# Mutating a nanobody against an IclR-type helix-turn-helix protein

The target was an HTH iclR-type domain-containing protein from Alphaproteobacteria, and the sequence used may represent a single domain. The site comprised a largely acidic helical surface and a neighbouring loop.

Target sequence: MRDILRSVLLSTARSGRTLTYAELAKQLALQPPHTIHRAGLLLEDLMRDQEAKAEPQLASFVVSRARAGLPTPGFFMLMRELGLYDGPDMGTEARELVEDERARCAQWI

Starting nanobody sequence: DVQLVESGGGLVQPGGSLRLSCAASGRTPSIYAMGWFRQAPGKEREFIGAIRWATGKTYYAVSEKGRFTISRDNSKNTLYLQMNSLRPEDTAVYYCAAAGSFRGPDRPENYDYWGQGTLVTVSS

The two are predicted to dock like this:
Amino acid sequence: MRDILRSVLLSTARSGRTLTYAELAKQLALQPPHTIHRAGLLLEDLMRDQEAKAEPQLASFVVSRARAGLPTPGFFMLMRELGLYDGPDMGTEARELVEDERARCAQWI
Amino acid sequence: DVQLVESGGGLVQPGGSLRLSCAASGRTPSIYAMGWFRQAPGKEREFIGAIRWATGKTYYAVSEKGRFTISRDNSKNTLYLQMNSLRPEDTAVYYCAAAGSFRGPDRPENYDYWGQGTLVTVSS
Repeated sequence: MRDILRSVLLSTARSGRTLTYAELAKQLALQPPHTIHRAGLLLEDLMRDQEAKAEPQLASFVVSRARAGLPTPGFFMLMRELGLYDGPDMGTEARELVEDERARCAQWI
Repeated sequence: DVQLVESGGGLVQPGGSLRLSCAASGRTPSIYAMGWFRQAPGKEREFIGAIRWATGKTYYAVSEKGRFTISRDNSKNTLYLQMNSLRPEDTAVYYCAAAGSFRGPDRPENYDYWGQGTLVTVSS
């Protein structure tokens, strides 16, 4: 599952687009119930794996429309837990973090 | 690990200009941010400014706006500090630093790698 998730997000990053959590769950072919929640758990697993490998965070390309195109608060909470961020989960600082991480991914690919 | 080497320091007259360079080598893809600090004799290390490495967005200490400009050349893994209208109080050892996160860029303890420093002396 981690390899499939990585492949989907690499493709997304190369296209310059983002995915919603619902679209990600669909592309992963997750079966009900709780597919969006389970996609979130898979993203958190990938985030920890990428941090351990000093890789930029592909999860920065997965967004919530309710948050004006930012990742969920859970993304920012894990970034803080991993020592990569110490700011809020919305506003200018949060957008700069996400833009920076997407740029890091684009340069890493 | 990342190695940082500053260059470009020296003696300059008041009102003059100087450009410092900091060449990064080693595991440079892990760099989130780079920053410039300085330390005058008998004083605490002072933040000048920082840059997000991937986007090039810059942040300056409130006191240093307008005379100093931070830039970088991603293709050469090199950070720059352009210093204009230099004054005797700018005399210090200037340090380049790099971090694996962008947290409190004005705090030296958040930077993982440091250069040796380059001395800038502003004197008549």

The nanobody's CDR1 loop lay against target Glu101 and Arg104, CDR2 followed the target helix from Glu96 to Gln107, and CDR3 covered the target loop from Gly83 to Asp86. Each mutant was compared with the parent, meaning the best design up to that point. All structures and binding effects were model predictions, and experiments might show something different.

## Tyr32Gln and Arg52His

Tyr32 in CDR1 rested against target Leu84, Glu101 and Arg104 and hydrogen-bonded to Glu101. Arg52 in CDR2 lay against target Glu96 and formed a salt bridge with Asp100. Replacing both was predicted to weaken binding greatly, and the mutant could not be placed reliably. The shorter side chains may have failed to reach their partners, although the two effects could not be separated.

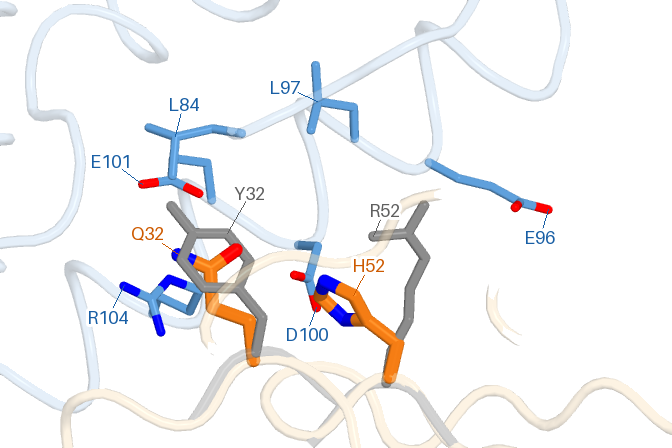
Tyr32Gln and Arg52His on the parent's pose, with old side chains gray, new ones orange, and target residues, including Asp100 and Glu101, blue. Throughout, dashed lines are the polar contacts of just the one model drawn; only those that persist from model to model count as bonds in the text.

## Pro29Ser

Pro29 in CDR1 only grazed target Arg104. Serine here was predicted to be neutral, and the parent was kept. Ser29 made a backbone hydrogen bond to that arginine, but the added contact brought no evident advantage.

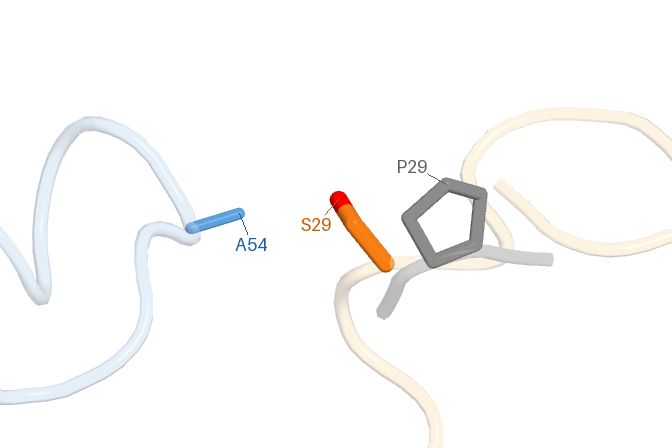
Pro29Ser beside target Ala54.

## Ala54His

The nanobody's Ala54, in CDR2, sat against target Ala103 and Arg104, and its backbone hydrogen-bonded to Gln107. Histidine was predicted to be strongly deleterious. No dependable binding geometry emerged, possibly because an imidazole ring was too large for a spot where a methyl group had met the helix.

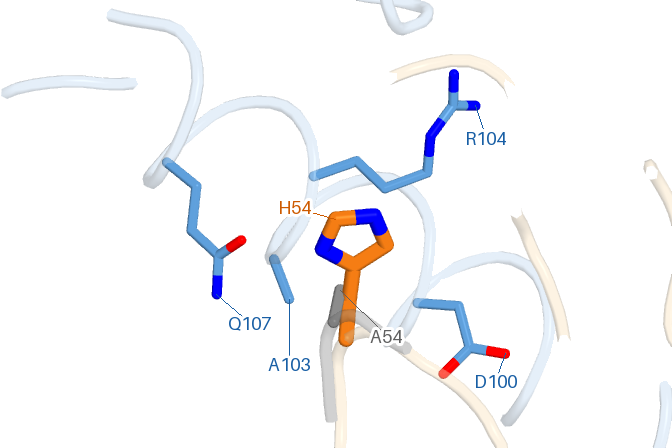
Ala54His with target Asp100, Ala103, Arg104 and Gln107.

## Tyr32Arg

Tyr32, with its hydrogen bond to target Glu101 and its packing against Leu84 and Arg104, was next changed to arginine. This mutation was predicted to strengthen binding, and the mutant became the parent. Arg32 still lay against target Leu84 and Arg104 and formed salt bridges with Glu51 and Glu101. These attractions probably outweighed the nearby positive charge of target Arg104 and a lost contact between nanobody Arg103 and target Leu84.

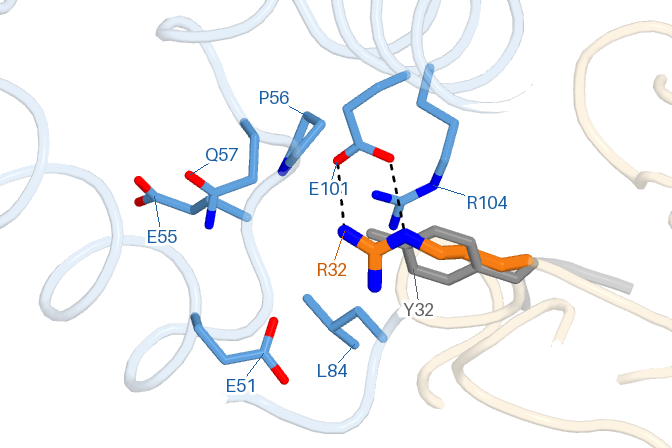
Tyr32Arg among target Glu51, Leu84, Glu101 and Arg104.

## Arg32Tyr, Arg52Leu, Gly100Tyr and Ser101Thr

In the new parent, Arg32 paired with target Glu51 and Glu101, and Arg52 with Glu96 and Asp100. In CDR3, Gly100 brushed target Leu84, while Ser101 leaned on that leucine and hydrogen-bonded to the Gly83 backbone. Together, the four mutations were predicted to weaken binding severely, leaving the pose uncertain. Removing two arginines from an acidic surface was a plausible cause, as was crowding in CDR3.

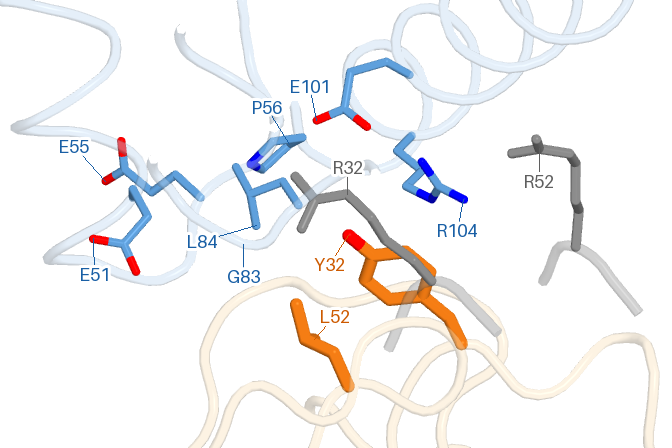
Arg32Tyr and Arg52Leu, with target residues including Glu51, Leu84 and Glu101.

## Arg27Met, Pro29Gln, Arg52Ile and Arg103His

Arg27 in CDR1 lightly touched target Ala54, the Pro29 backbone bonded to target Arg104, and Arg52 bridged to target Glu96 and Asp100. Arg103 in CDR3 lay against target Asp86 and hydrogen-bonded to the Gly83 backbone. The combination was predicted to be highly deleterious, and its contacts could not be assigned with confidence. Losing three positive charges may have reduced attraction to the site, but no single mutation could be blamed.

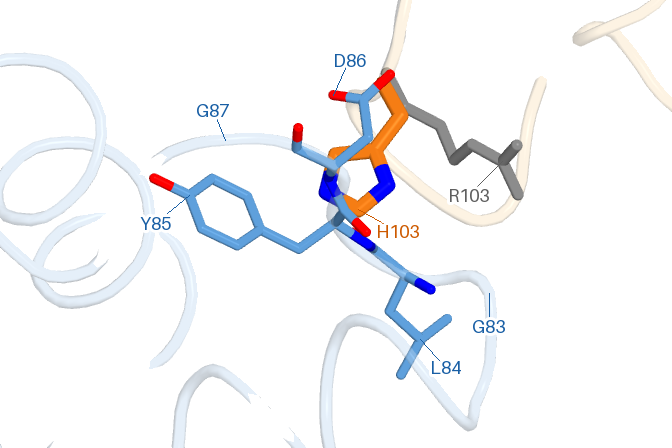
Arg103His on the parent's pose, beside target Gly83 through Gly87.

## Arg52Tyr

Arg52, the salt-bridge partner of target Glu96 and Asp100, was now mutated alone. Tyrosine was predicted to weaken binding. It scarcely reached either acid, and nanobody Lys57 also lost its salt bridge to Glu96. New backbone hydrogen bonds from nanobody Ala54 and Thr55 to target Asp100 apparently did not make up for the missing charge pairs.

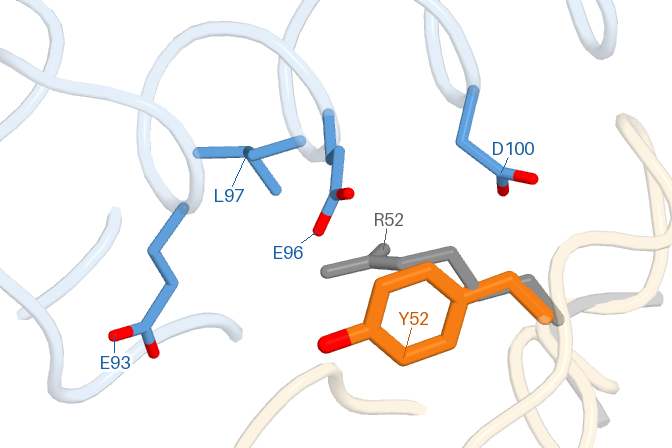
Arg52Tyr with target Glu93, Glu96, Leu97 and Asp100.

## Ser30Asp and Ala54Lys

Ser30 in CDR1 made glancing contact with target Ala54 and Arg104, while the nanobody's own Ala54 met target Ala103, Arg104 and Gln107. The double mutation was predicted to weaken binding sharply and gave no trustworthy pose. As with histidine, excess bulk at position 54 was a likely problem, although the added aspartate may also have contributed.

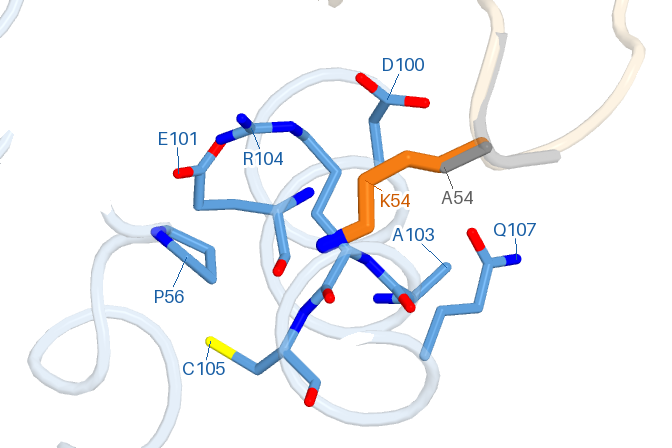
Ala54Lys on the parent's pose, near target Asp100, Ala103, Arg104 and Gln107.

## Arg52Lys

This mutation put a different positive side chain where Arg52 had paired with target Glu96 and Asp100. It was predicted to be strongly deleterious, and the nanobody's placement became uncertain. Charge alone therefore seemed insufficient, perhaps because lysine lacks arginine's reach and broad hydrogen-bonding group. The contacts did not explain why lysine fared worse than tyrosine.

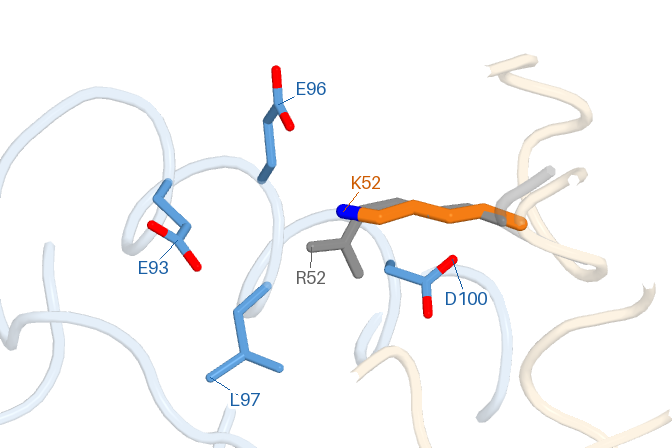
Arg52Lys with target Glu93, Glu96, Leu97 and Asp100.

## Ser101Ala and Glu109Gly

Both mutations fell in CDR3, where Ser101 touched target Leu84 and hydrogen-bonded to the Gly83 backbone, and Glu109 had no lasting target contact. The pair was predicted to be beneficial and was carried forward alongside Arg32.

Ala101 gave up the hydrogen bond but stayed against target Leu84. Its neighbour Phe102 gained a backbone-to-backbone hydrogen bond with that leucine and packed against target Tyr85 and Glu96. Meanwhile, nanobody Arg52 lost its close contacts with the helix. The benefit probably came from CDR3 settling more favourably against the target, although this mutant alone could not show which mutation was responsible.

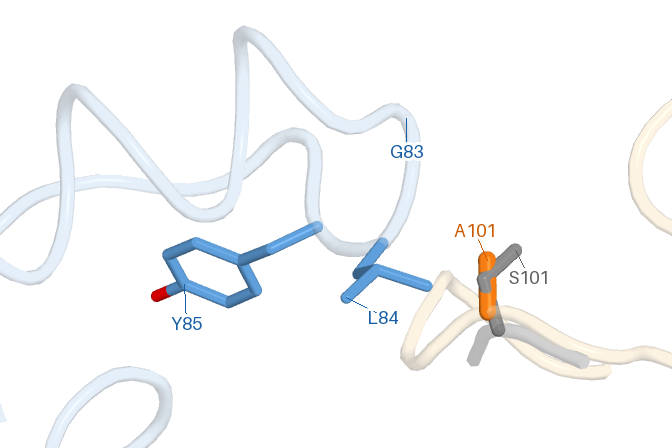
Ser101Ala beside target Gly83, Leu84 and Tyr85.

## Pro29Ser in the Ala101 background

In this parent, the backbone of Pro29 already hydrogen-bonded to target Arg104. The change to serine was again predicted to be neutral and was not retained. Ser29 made the same bond, suggesting that this contact did not depend on the proline ring.

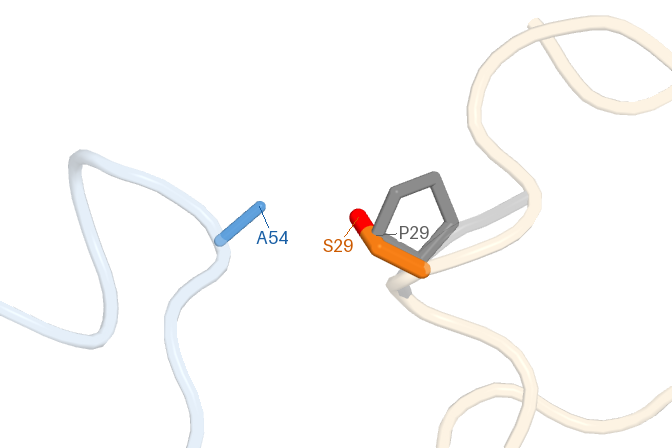
Pro29Ser near target Ala54.

## Arg27Leu, Arg32Leu, Phe102Met and Asn110Val

Arg27 skimmed target Ala54, and Asn110 in CDR3 had no persistent target partner. Arg32 formed a salt bridge with target Glu101, while Phe102 bonded to the target Leu84 backbone and nestled among Tyr85, Glu96, Leu97 and Asp100. Binding was predicted to be much weaker after these mutations, and no reliable complex was obtained. Leucine could not offer target Glu101 a polar partner, and methionine lacked the aromatic ring, so either loss might have mattered.

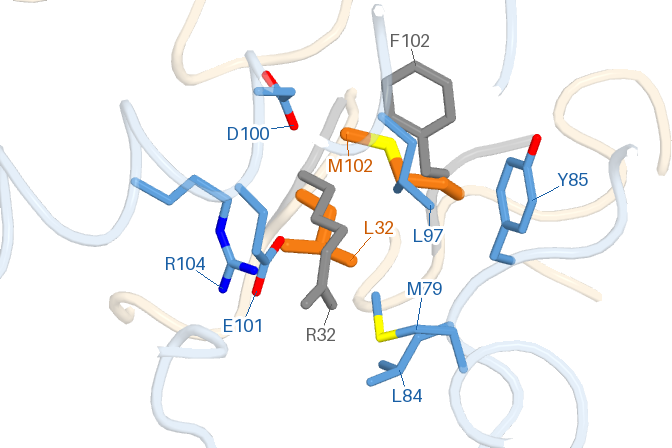
Phe102Met and Arg32Leu with target Leu84, Tyr85, Leu97 and Glu101.

## Ile31Leu and Arg52Gln

Ile31 in CDR1 hydrogen-bonded through its backbone to target Arg104, and Arg52 by now only brushed target Asp100. The two mutations were predicted to be strongly deleterious. Leu31 kept the backbone bond, but the nanobody shifted, bringing Gln52 against target Tyr85 and Asp86 with a hydrogen bond to the Asp86 backbone. Nanobody Ala54 lost its contacts with target Ala103, Arg104 and Gln107, which may have cost more than the new contacts supplied. Arg52 may have helped orient the nanobody even with little direct contact, though an effect of Leu31 could not be excluded.

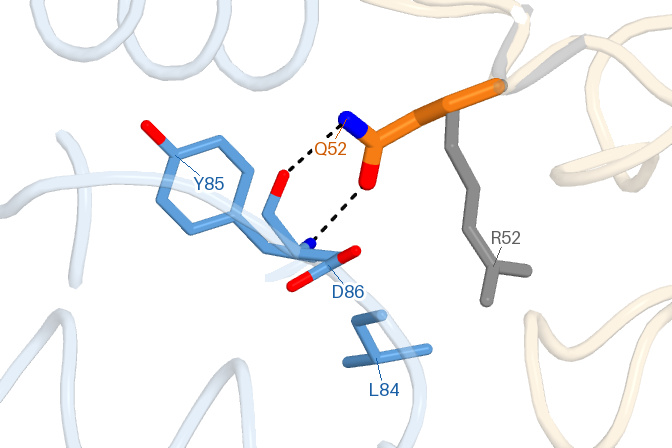
Arg52Gln near target Leu84, Tyr85 and Asp86, with the parent laid onto the mutant's pose.

## Ser30Leu, Ala54Thr, Gly100Ala and Phe102Leu

Ser30 and Gly100 had faint contacts with target Arg104 and Leu84, respectively. Nanobody Ala54 bonded to target Gln107, and Phe102 lay between target Tyr85 and the helix. This set was predicted to weaken binding greatly. Thr54 lost the Gln107 bond, and Leu102 kept its packing against target Leu97 and Asp100 but no longer met Tyr85 or Glu96. These losses may have outweighed the gains, which included a backbone bond from Leu102 to target Asp86 and a salt bridge from Arg52 to target Glu96.

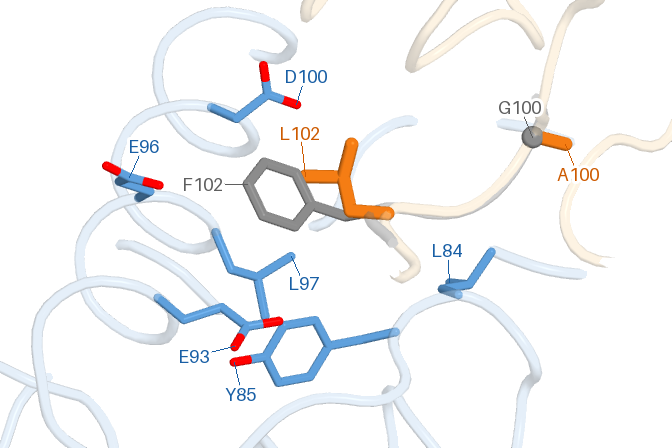
Phe102Leu and Gly100Ala with target Leu84, Tyr85, Glu96, Leu97 and Asp100.

## Ala101Ser

Ala101, resting on target Leu84, was returned to serine while Gly109 stayed in place. The reversion was predicted to be deleterious. Ser101 still touched the leucine, but Phe102 lost its backbone bond to target Leu84 and its packing against Tyr85 and Glu96, while Arg52 re-engaged the helix. This single change largely undid the earlier rearrangement, supporting the inference that alanine helped by letting its neighbour fit better.

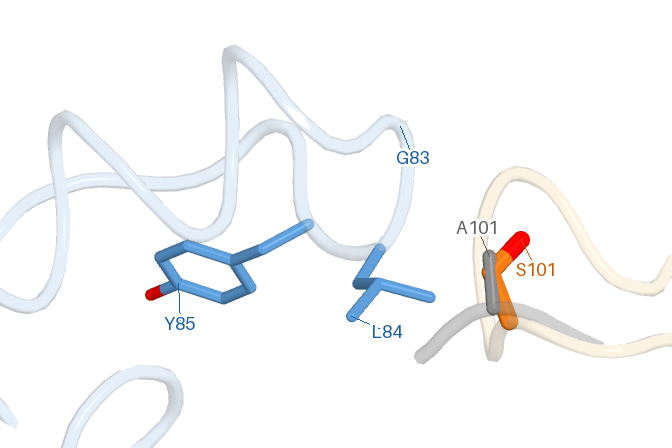
Ala101Ser beside target Gly83, Leu84 and Tyr85.

## Ser30Thr, Arg32Tyr, Thr55Arg and Ala99Gln

Ser30 grazed target Arg104, and Arg32 paired with target Glu101 while lying close to the like-charged Arg104. Thr55 in CDR2 hardly reached target Asp100 and Ala103, and Ala99 in CDR3 had no stable target contact. The four mutations were predicted to strengthen binding, and all were kept.

Arg55 formed salt bridges with target Glu99 and Asp100 and lay against Ala103. Tyr32 hydrogen-bonded to target Glu101 and packed against Arg104, whereas Thr30 and Gln99 made little or no contact. A plausible reading was that positive charge had moved from beside a target arginine to a more welcoming acidic patch, although no mutant isolated that effect.

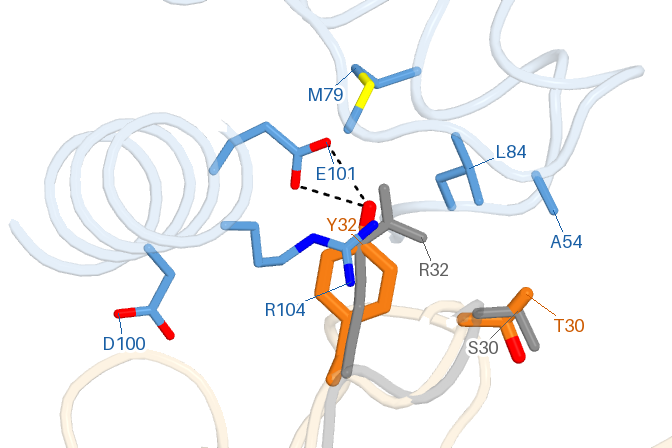
Arg32Tyr and Ser30Thr with target Ala54, Leu84, Glu101 and Arg104.

## The resulting design and the target's preferences

The last mutant was the best design overall and was predicted to bind far better than the starting nanobody, with a confidently modelled interface. It carried Ser30Thr, Thr55Arg, Ala99Gln, Ser101Ala and Glu109Gly, with position 32 back at tyrosine.

Final nanobody sequence: DVQLVESGGGLVQPGGSLRLSCAASGRTPTIYAMGWFRQAPGKEREFIGAIRWARGKTYYAVSEKGRFTISRDNSKNTLYLQMNSLRPEDTAVYYCAAQGAFRGPDRPGNYDYWGQGTLVTVSS

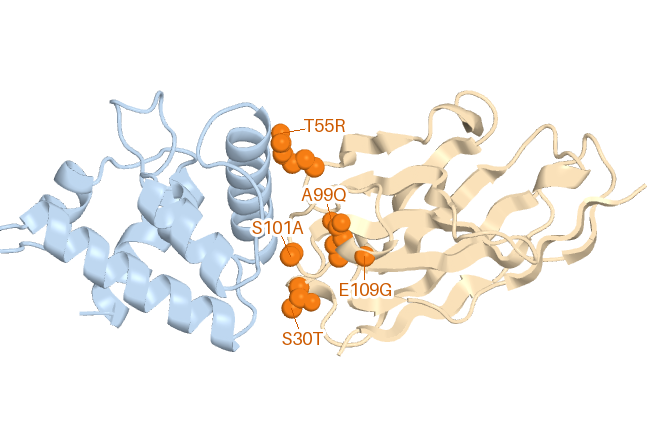
The final complex, with the target pale blue, the nanobody pale orange, and side chains that differ from the start as orange spheres.

Along the target helix, the predictions favoured positive CDR2 side chains facing acids, with Arg55 meeting Glu99 and Asp100, and Lys57 meeting Glu96. Nanobody position 32 suited a large side chain, tyrosine or arginine, able to bond to target Glu101 and pack against Arg104, which the backbones of Pro29 and Ile31 also held. At the target loop, the preferred CDR3 arrangement was a small Ala101 against Leu84, an aromatic Phe102 between Tyr85 and the helix, and Arg103 beside Gly83 and Asp86.

The predictions argued against enlarging nanobody Ala54 or restoring serine at position 101. They also disfavoured replacing Phe102, although that was tested only alongside other mutations. Arg52 made little contact in the end, yet every mutant that replaced it fared worse, so the predictions favoured keeping arginine there, even over lysine.